# A minibinder against a bacterial DUF3144 domain-containing protein

Target sequence: MAEIIQFNQYLGKTANTSDDVMSLSKTDIHKVEKIRDSIETALETFAISENMPLTVAMAAGRYAAMRMFQLQGRAETMAFMNECIVTAELCDDISKQLDEDA

Starting binder sequence: MSLTRKIVEEIVRRARRRLRAKKARTGISQEEVEALLREIRAGAEELFISGFRMGADEKRRKLEEFLELLKSAFAD

Backbone model:
Amino acid sequence: MAEIIQFNQYLGKTANTSDDVMSLSKTDIHKVEKIRDSIETALETFAISENMPLTVAMAAGRYAAMRMFQLQGRAETMAFMNECIVTAELCDDISKQLDEDA
Amino acid sequence: MSLTRKIVEEIVRRARRRLRAKKARTGISQEEVEALLREIRAGAEELFISGFRMGADEKRRKLEEFLELLKSAFAD
């Protein structure tokens, strides 16, 4: 009983989410954008240097899912992962419009 | 360069190729091509660079607007 409760707290929403994007100040928004750019650059560097871009993409995606679950729980994690699916659909739709036979 | 910025530059590069072809077919001016490319760049930057702070519903609306911009820009 106690182990199950602690396990859920450990794997669920157990941390303060002080970096909620909708509540960030201008200074914090700039910091968020720098963090994003730094992470993307690091991932691209690893993908190129190791010549393993799919592995890097999967590692980053799994990290995001597990960490989001730890920070905000199942519902927020599913909503975020659904947004990532939408982003993939957007890229496909844009690519079709950019092709000459679209 | 970050992935997000690479995506924006690829969009602009492909759009320029499409608009160069349209210019050859329809005779629109080079000035019109560059004006359309500025709009396309701004829309892509809003969607992919600034969109980090957008919720899913707003992002979908901005995508729909961007797709209409592309369709209009490429139409003969």
């Amino acid at each position: 009983m106690a182990e199950i409760i602690q396990f859920n707290q450990y794997l669920g929403k157990t941390a303060n989410t002080s970096d909620d994007v909708m509540s960030l100040s201008k200074t914090d928004i700039h910091k968020v954008e720098k963090i994003r750019d730094s992470i993307e650059t690091a991932l691209e560097t690893f993908a190129i240097s190791e010549n393993m871009p799919l592995t890097v993409a999967m590692a980053a995606g799994r990290y995001a899912a597990m960490r989001m679950f730890q920070l905000q729980g199942r519902a927020e994690t599913m909503a975020f992962m659904n947004e990532c699916i939408v982003t993939a659909e957007l890229c496909d739709d844009i690519s079709k419009q950019l092709d000459e036979d679209a | 360069m970050s992935l997000t910025r690479k995506i924006v530059e690829e969009i602009v590069r492909r759009a320029r190729r499409r608009l160069r072809a349209k210019k050859a077919r329809t005779g629109i001016s080079q000035e019109e091509v560059e004006a359309l490319l500025r709009e396309i760049r701004a829309g892509a930057e809003e969607l992919f660079i600034s969109g980090f702070r957008m919720g899913a519903d707003e992002k979908r609306r901005k995508l729909e607007e961007f797709l209409e911009l592309l369709k209009s820009a490429f139409a003969d």

The site lay on the helices of the target, a bacterial DUF3144 domain-containing protein. One part ran from Ile29 to Thr41 and included the charged Glu33, Arg36, Asp37 and Glu40. The other ran from Glu76 to Glu100, where acidic and polar residues surrounded a hydrophobic patch of Val86, Leu90, Cys91, Ile94 and Leu98.

The starting binder had three helices and 76 residues. Its amino terminus and the loop after helix 2 met the first part of the site, while side chains from all three helices covered the second. Each trial made one or more swaps in the baseline, the best binder up to that point. All structures and changes in binding described here were predicted, not measured.

## The amino terminus and the hydrophobic face

The first trial, p.Met1Leu, was likely a wash for binding. Met1, at the tip of the binder, only grazed target Thr41, and leucine did the same. Binder Arg14 lost its hydrogen bond to target Ser95, and binder Arg18 drew away from target Leu98 and Glu100, at no evident cost. So peripheral a position probably had little to gain from another hydrophobic side chain. Met1 stayed.

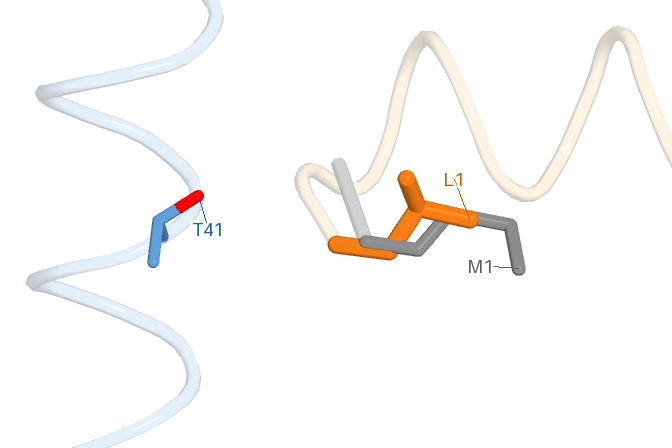
The p.Met1Leu swap beside target Thr41, with the old side chain in gray, the new one in orange and target residues in blue. Dashes in these pictures mark polar contacts in a single prediction; a bond that most other predictions lack is treated as absent in the text.

The p.Ile11Tyr variant was predicted to bind about as tightly as the baseline. Ile11, in binder helix 1, rested against target Ile94 and Leu98, and tyrosine covered the same residues. The patch apparently had room for an aromatic ring, but the hydroxyl found no hydrogen-bond partner on the target. Isoleucine was retained.

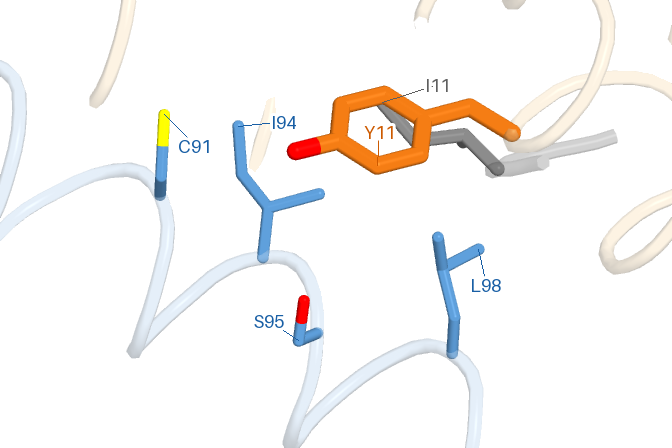
The p.Ile11Tyr swap with target Cys91, Ile94, Ser95 and Leu98.

There was reason to expect that p.Leu70Ile made binding neither stronger nor weaker. Leu70, in binder helix 3, lay against target Gln97 and Leu98. Isoleucine, which branches closer to the backbone, made no lasting contact with the target. That this went unpenalized suggested that the packing at position 70 contributed little. The baseline was unchanged.

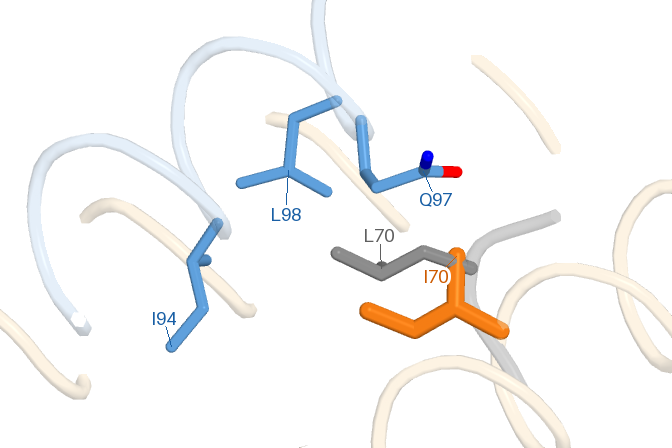
The p.Leu70Ile swap with target Ile94, Gln97 and Leu98.

With p.Lys59Arg, predicted affinity was maintained. Lys59, in binder helix 3, formed a salt bridge with target Glu83, whereas arginine hydrogen-bonded to target Thr87. Both side chains are long, positive hydrogen-bond donors, and one polar interaction seems to have stood in for the other. Lysine remained.

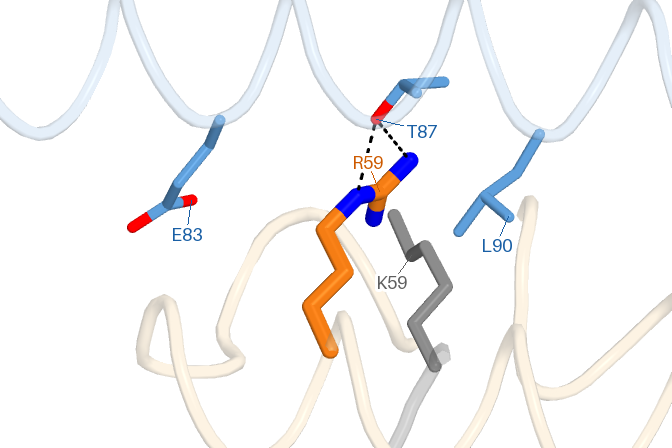
The p.Lys59Arg swap with target Glu83, Thr87 and Leu90.

In the p.Leu47Ile variant, the modelled interaction with the target was preserved. Leu47, in binder helix 2, brushed target Ile94, while isoleucine brushed target Leu90. Neither isomer sat firmly on the patch, which may explain why the difference in shape mattered so little. The starting design remained the baseline.

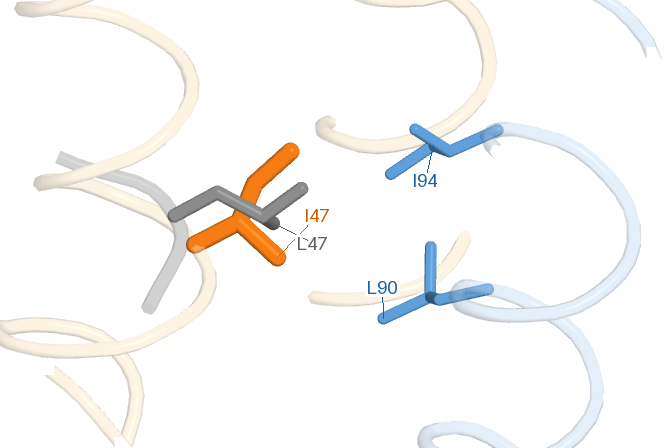
The p.Leu47Ile swap with target Leu90 and Ile94.

## Helix 3 and the loop before it

When p.Glu65Gly was introduced, predicted binding improved. Neither glutamate nor glycine at this helix 3 position made sustained contact with the target, so the effect was presumably indirect. Binder Leu47 settled against target Leu90, binder Lys59 against target Val86, and binder Arg60 formed a salt bridge with target Glu89. A few contacts were lost, including that of binder Phe52 with target Val32.

Removing a negative charge could have favored binding to this acidic target, or glycine could have let the helix seat differently. The contacts did not distinguish these explanations. Gly65 entered the baseline.

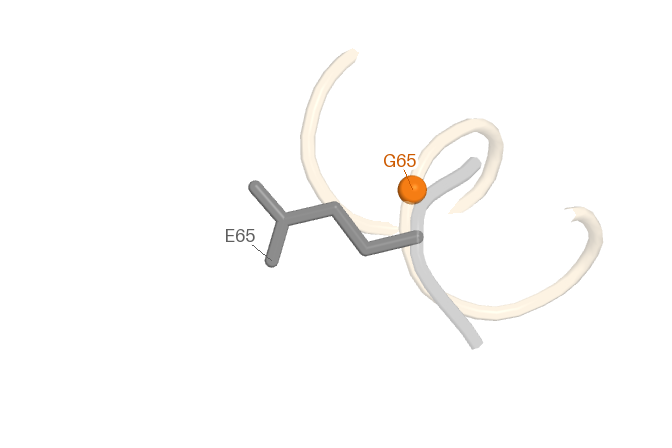
The p.Glu65Gly swap, with no target residue near enough to be drawn.

The paired swap p.Ile49Asn/p.Gly51Ser was likely an improvement in binding. Both positions lay in the binder loop between helices 2 and 3, where Ile49 and Gly51 had hydrogen-bonded to target Arg36 and Glu33, respectively, through the backbone alone. Asn49 kept the backbone bond and added a side-chain bond to Arg36. Ser51 offered its hydroxyl to Glu33 and leaned on target Ile29. Farther along, binder Arg53 came to rest on target Phe80.

Small polar side chains plausibly suited this charged surface, since an amide oxygen can accept a hydrogen bond from arginine and a hydroxyl can donate one to glutamate. This trial alone could not divide the credit, and both swaps were carried forward.

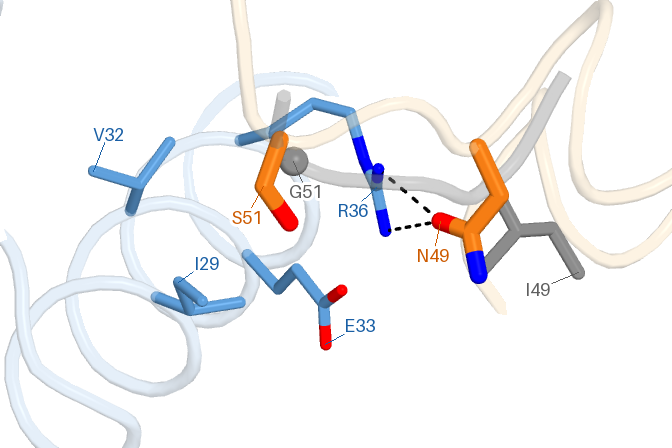
The p.Ile49Asn/p.Gly51Ser swaps with target Ile29, Val32, Glu33 and Arg36.

The p.Leu63Gly variant was predicted to bind more tightly than the baseline. Leu63, in binder helix 3, had pressed against target Leu90, Asp93 and Ile94, whereas glycine only skimmed Leu90. Binder Leu47 and Phe48 also lost their packing on Leu90, although Phe48 gained target Thr87 and binder Phe74 gained target Gln97.

Removing a leucine from a hydrophobic interface is usually costly, and the contacts did not readily explain the gain. Possibly the loss of bulk let neighboring side chains fit better. Gly63 joined the baseline.

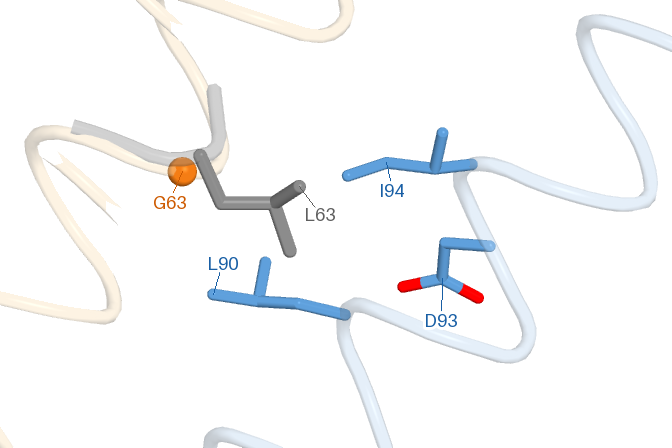
The p.Leu63Gly swap with target Leu90, Asp93 and Ile94.

There was reason to expect weaker binding from p.Arg60Ile/p.Leu67Glu, both in binder helix 3. Arg60 had lain against target Val86 while forming a salt bridge with target Glu89, and isoleucine kept only the packing. Leu67 had covered target Asp93 and Ile94, but glutamate gave up that packing and brought a negative charge close to Asp93. In the binder loop, Ser51 lost its hold on target Ile29 and Glu33, and Arg53 its salt bridge with target Glu76.

Each swap made the binder more negative against an acidic surface, so either or both could have been responsible. Neither was kept.

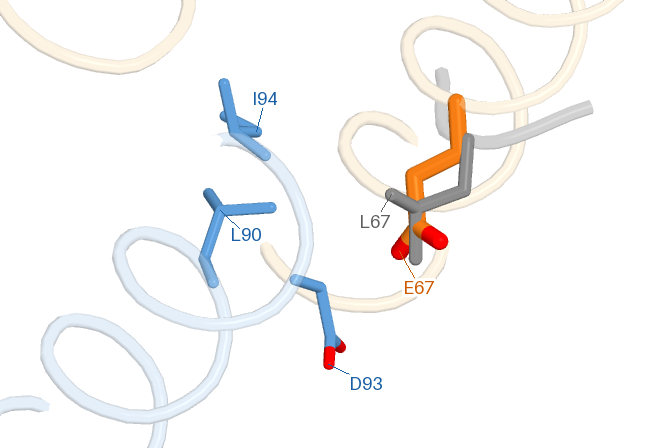
The p.Leu67Glu swap with target Leu90, Asp93 and Ile94.

## Around target Arg36 and Ile94

With p.Asn49Tyr, predicted affinity worsened. In place of the asparagine's side-chain hydrogen bond to target Arg36, tyrosine made a backbone bond to that residue, lay across it and target Asp37, and hydrogen-bonded to Asp37. Meanwhile, binder Thr4 lost its packing on Arg36 and binder Arg5 its packing on Asp37. The ring may have gained its contacts at the expense of the start of helix 1, which used the same surface. Asn49 stayed.

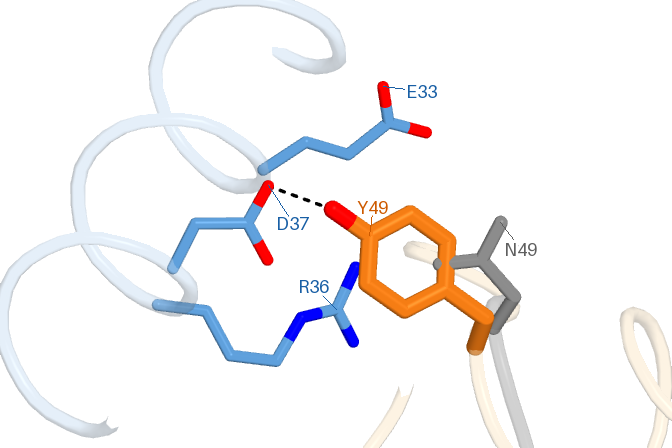
The p.Asn49Tyr swap with target Glu33, Arg36 and Asp37.

In the p.Leu70Met variant, the computed strength of the interaction was preserved. In this baseline, binder Leu70 lay against target Gln97 alone, and the longer, more flexible methionine also reached target Ile94 and Leu98. Binder Leu67 gained a backbone hydrogen bond to Gln97, while binder Phe74 lost its packing there. Isoleucine had reduced the contact at position 70 and methionine had extended it, yet neither shifted the prediction appreciably. Leucine was retained.

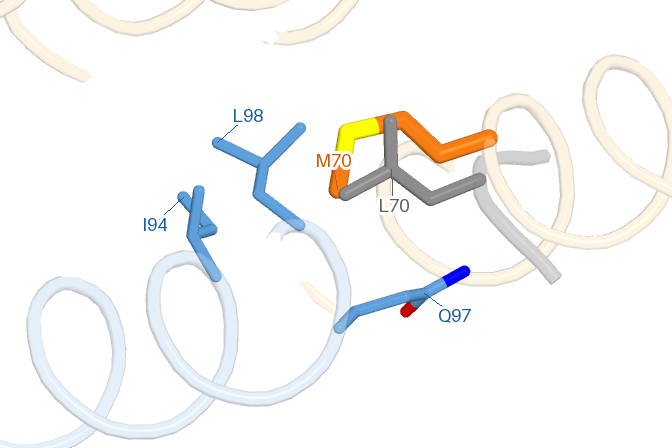
The p.Leu70Met swap with target Ile94, Gln97 and Leu98.

When p.Phe48Leu was introduced, predicted binding declined. Phe48, in binder helix 2, sat against target Thr87, Cys91 and Ile94, while leucine made only glancing contact with Thr87 and Cys91. Binder Ser2 also lost its hydrogen bond to target Asp37, and binder Thr4 its packing on target Arg36. Hydrophobic character alone appeared insufficient here, as the reach and broad face of the ring were probably needed to fill the space. Phe48 remained.

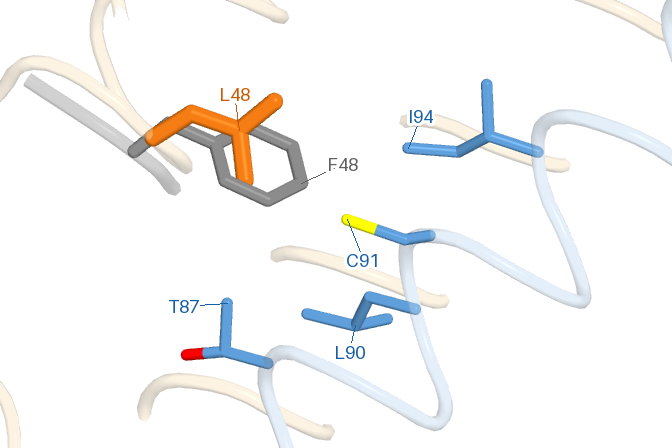
The p.Phe48Leu swap with target Thr87, Leu90, Cys91 and Ile94.

## The rim of the site

The combination p.Thr4Asp/p.Arg53Asp was likely a setback for binding. Thr4, at the start of binder helix 1, had hydrogen-bonded to target Glu40 through both backbone and side chain. Aspartate gained a salt bridge with target Arg36, but lost those bonds and placed its charge near Glu40. The nearby binder Ser2 also let go of target Asp37 and Glu40.

In the binder loop, Arg53 had formed salt bridges with target Glu76 and Glu83 and lain against target Phe80. Asp53 kept none of this and faced the like charge of Glu83. Repulsion was plausible at both positions, and their effects could not be separated. The pair was discarded.

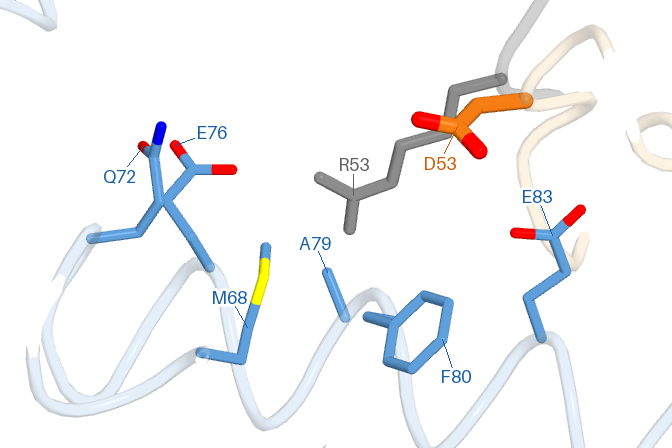
The p.Arg53Asp swap with target residues including Glu76, Phe80 and Glu83.

The p.Arg53Lys variant was predicted to bind about as tightly as the baseline. Lysine gave up the arginine's contacts with target Glu76, Phe80 and Glu83 and only brushed target Val21 and Met22. Binder Lys59, however, formed a salt bridge with Glu83, which may have compensated. The particular contacts of Arg53 therefore seemed dispensable, at least while a positive charge remained in the area. Arginine stayed.

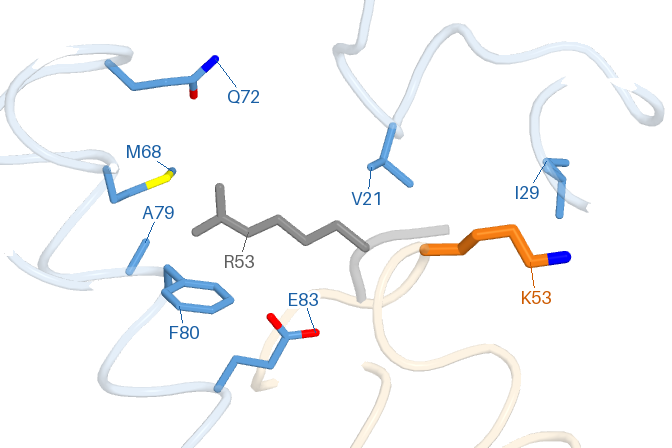
The p.Arg53Lys swap with target residues including Val21, Phe80 and Glu83.

There was reason to expect that p.Phe74Tyr weakened binding. Phe74, near the end of binder helix 3, lay against target Gln97 and Leu98, and tyrosine kept only Leu98. Binder Ala56 also parted from target Glu83. The added hydroxyl made no hydrogen bond to the target and may have displaced the ring. Loss of the Gln97 contact was not a full explanation, since p.Leu70Met had broken it without penalty. Phe74 was kept.

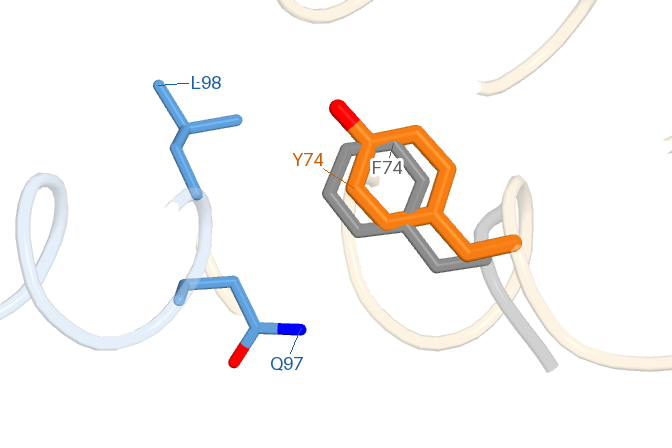
The p.Phe74Tyr swap with target Gln97 and Leu98.

With p.Asn49Ile, which restored the starting residue, predicted affinity worsened. Isoleucine could hydrogen-bond to target Arg36 only through its backbone, and binder Ser51 lost its bond to target Glu33. This trial isolated one half of the earlier paired swap and showed that Asn49 mattered to the prediction when Ser51 was present. With both tyrosine and isoleucine faring worse, a compact polar side chain seemed the best fit, perhaps also steadying the loop. Asn49 remained.

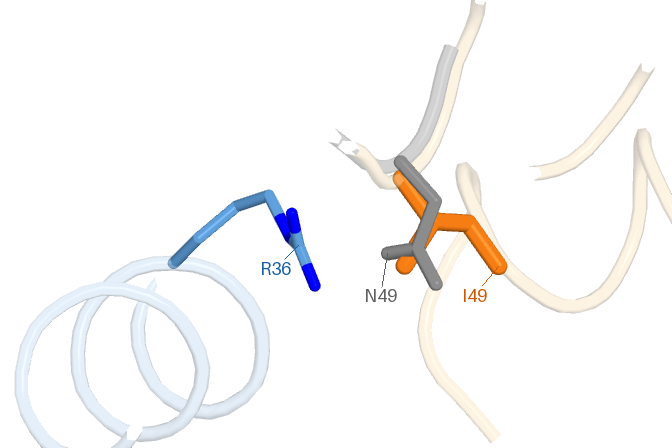
The p.Asn49Ile swap with target Arg36.

In the p.Ser2Phe variant, the modelled interaction was weakened. Binder Ser2 had hydrogen-bonded to target Asp37 and nestled against it and target Glu40, whereas phenylalanine found no stable contact with the target. A bulky ring with no hydrogen-bond donor was probably a poor match for these carboxylates. Serine was retained.

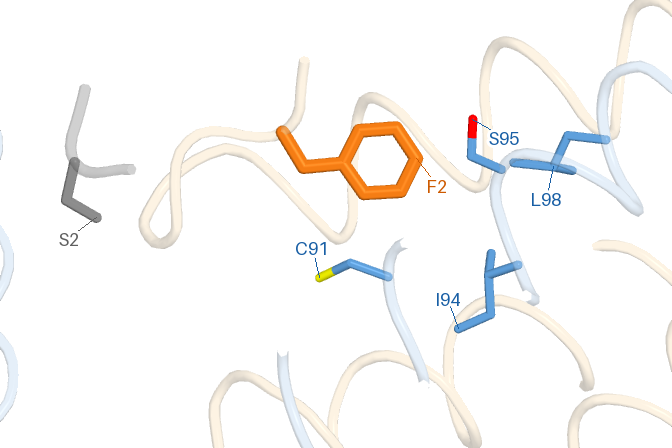
The p.Ser2Phe swap, with the old binder laid onto the new pose and target Cys91, Ile94, Ser95 and Leu98 drawn.

## The whole interface

The best design overall was p.Ile49Asn/p.Gly51Ser/p.Leu63Gly/p.Glu65Gly. It was predicted to bind far better than the starting binder, and its interface was modelled with confidence.

Final binder sequence: MSLTRKIVEEIVRRARRRLRAKKARTGISQEEVEALLREIRAGAEELFNSSFRMGADEKRRKGEGFLELLKSAFAD

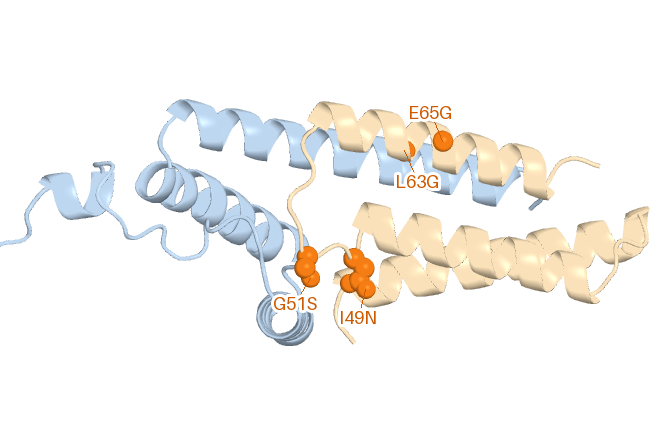
The final complex, with the target in pale blue, the binder in pale orange and the side chains that differ from the start as orange spheres.

Against target Glu33, Arg36, Asp37 and Glu40, the predictions favored small, uncharged hydrogen-bonding side chains, supplied by binder Ser2, Thr4, Asn49 and Ser51. The support was direct for Ser2 and Asn49, while positions 4 and 51 were changed only in pairs. Aromatic rings at positions 2 and 49 were disfavored, even where they added contacts.

On the target surface from Thr87 to Leu98, the predictions favored phenylalanine at binder position 48 over the smaller leucine, and at position 74 over the more polar tyrosine. Binder Ile11, Phe66 and Leu67 completed the cover of target Ile94, and positions 11, 47 and 70 tolerated the other hydrophobic residues tried. Glycine was preferred at positions 63 and 65, probably for indirect reasons that may be particular to this binder.

Along the target's acidic rim of Glu76, Glu83 and Glu89, the favored designs kept positive side chains at binder positions 53, 59 and 60, with lysine and arginine interchangeable at 53 and 59. Although the evidence came from paired swaps, the predictions argued for keeping acidic binder residues away from target Glu40, Glu83 and Asp93.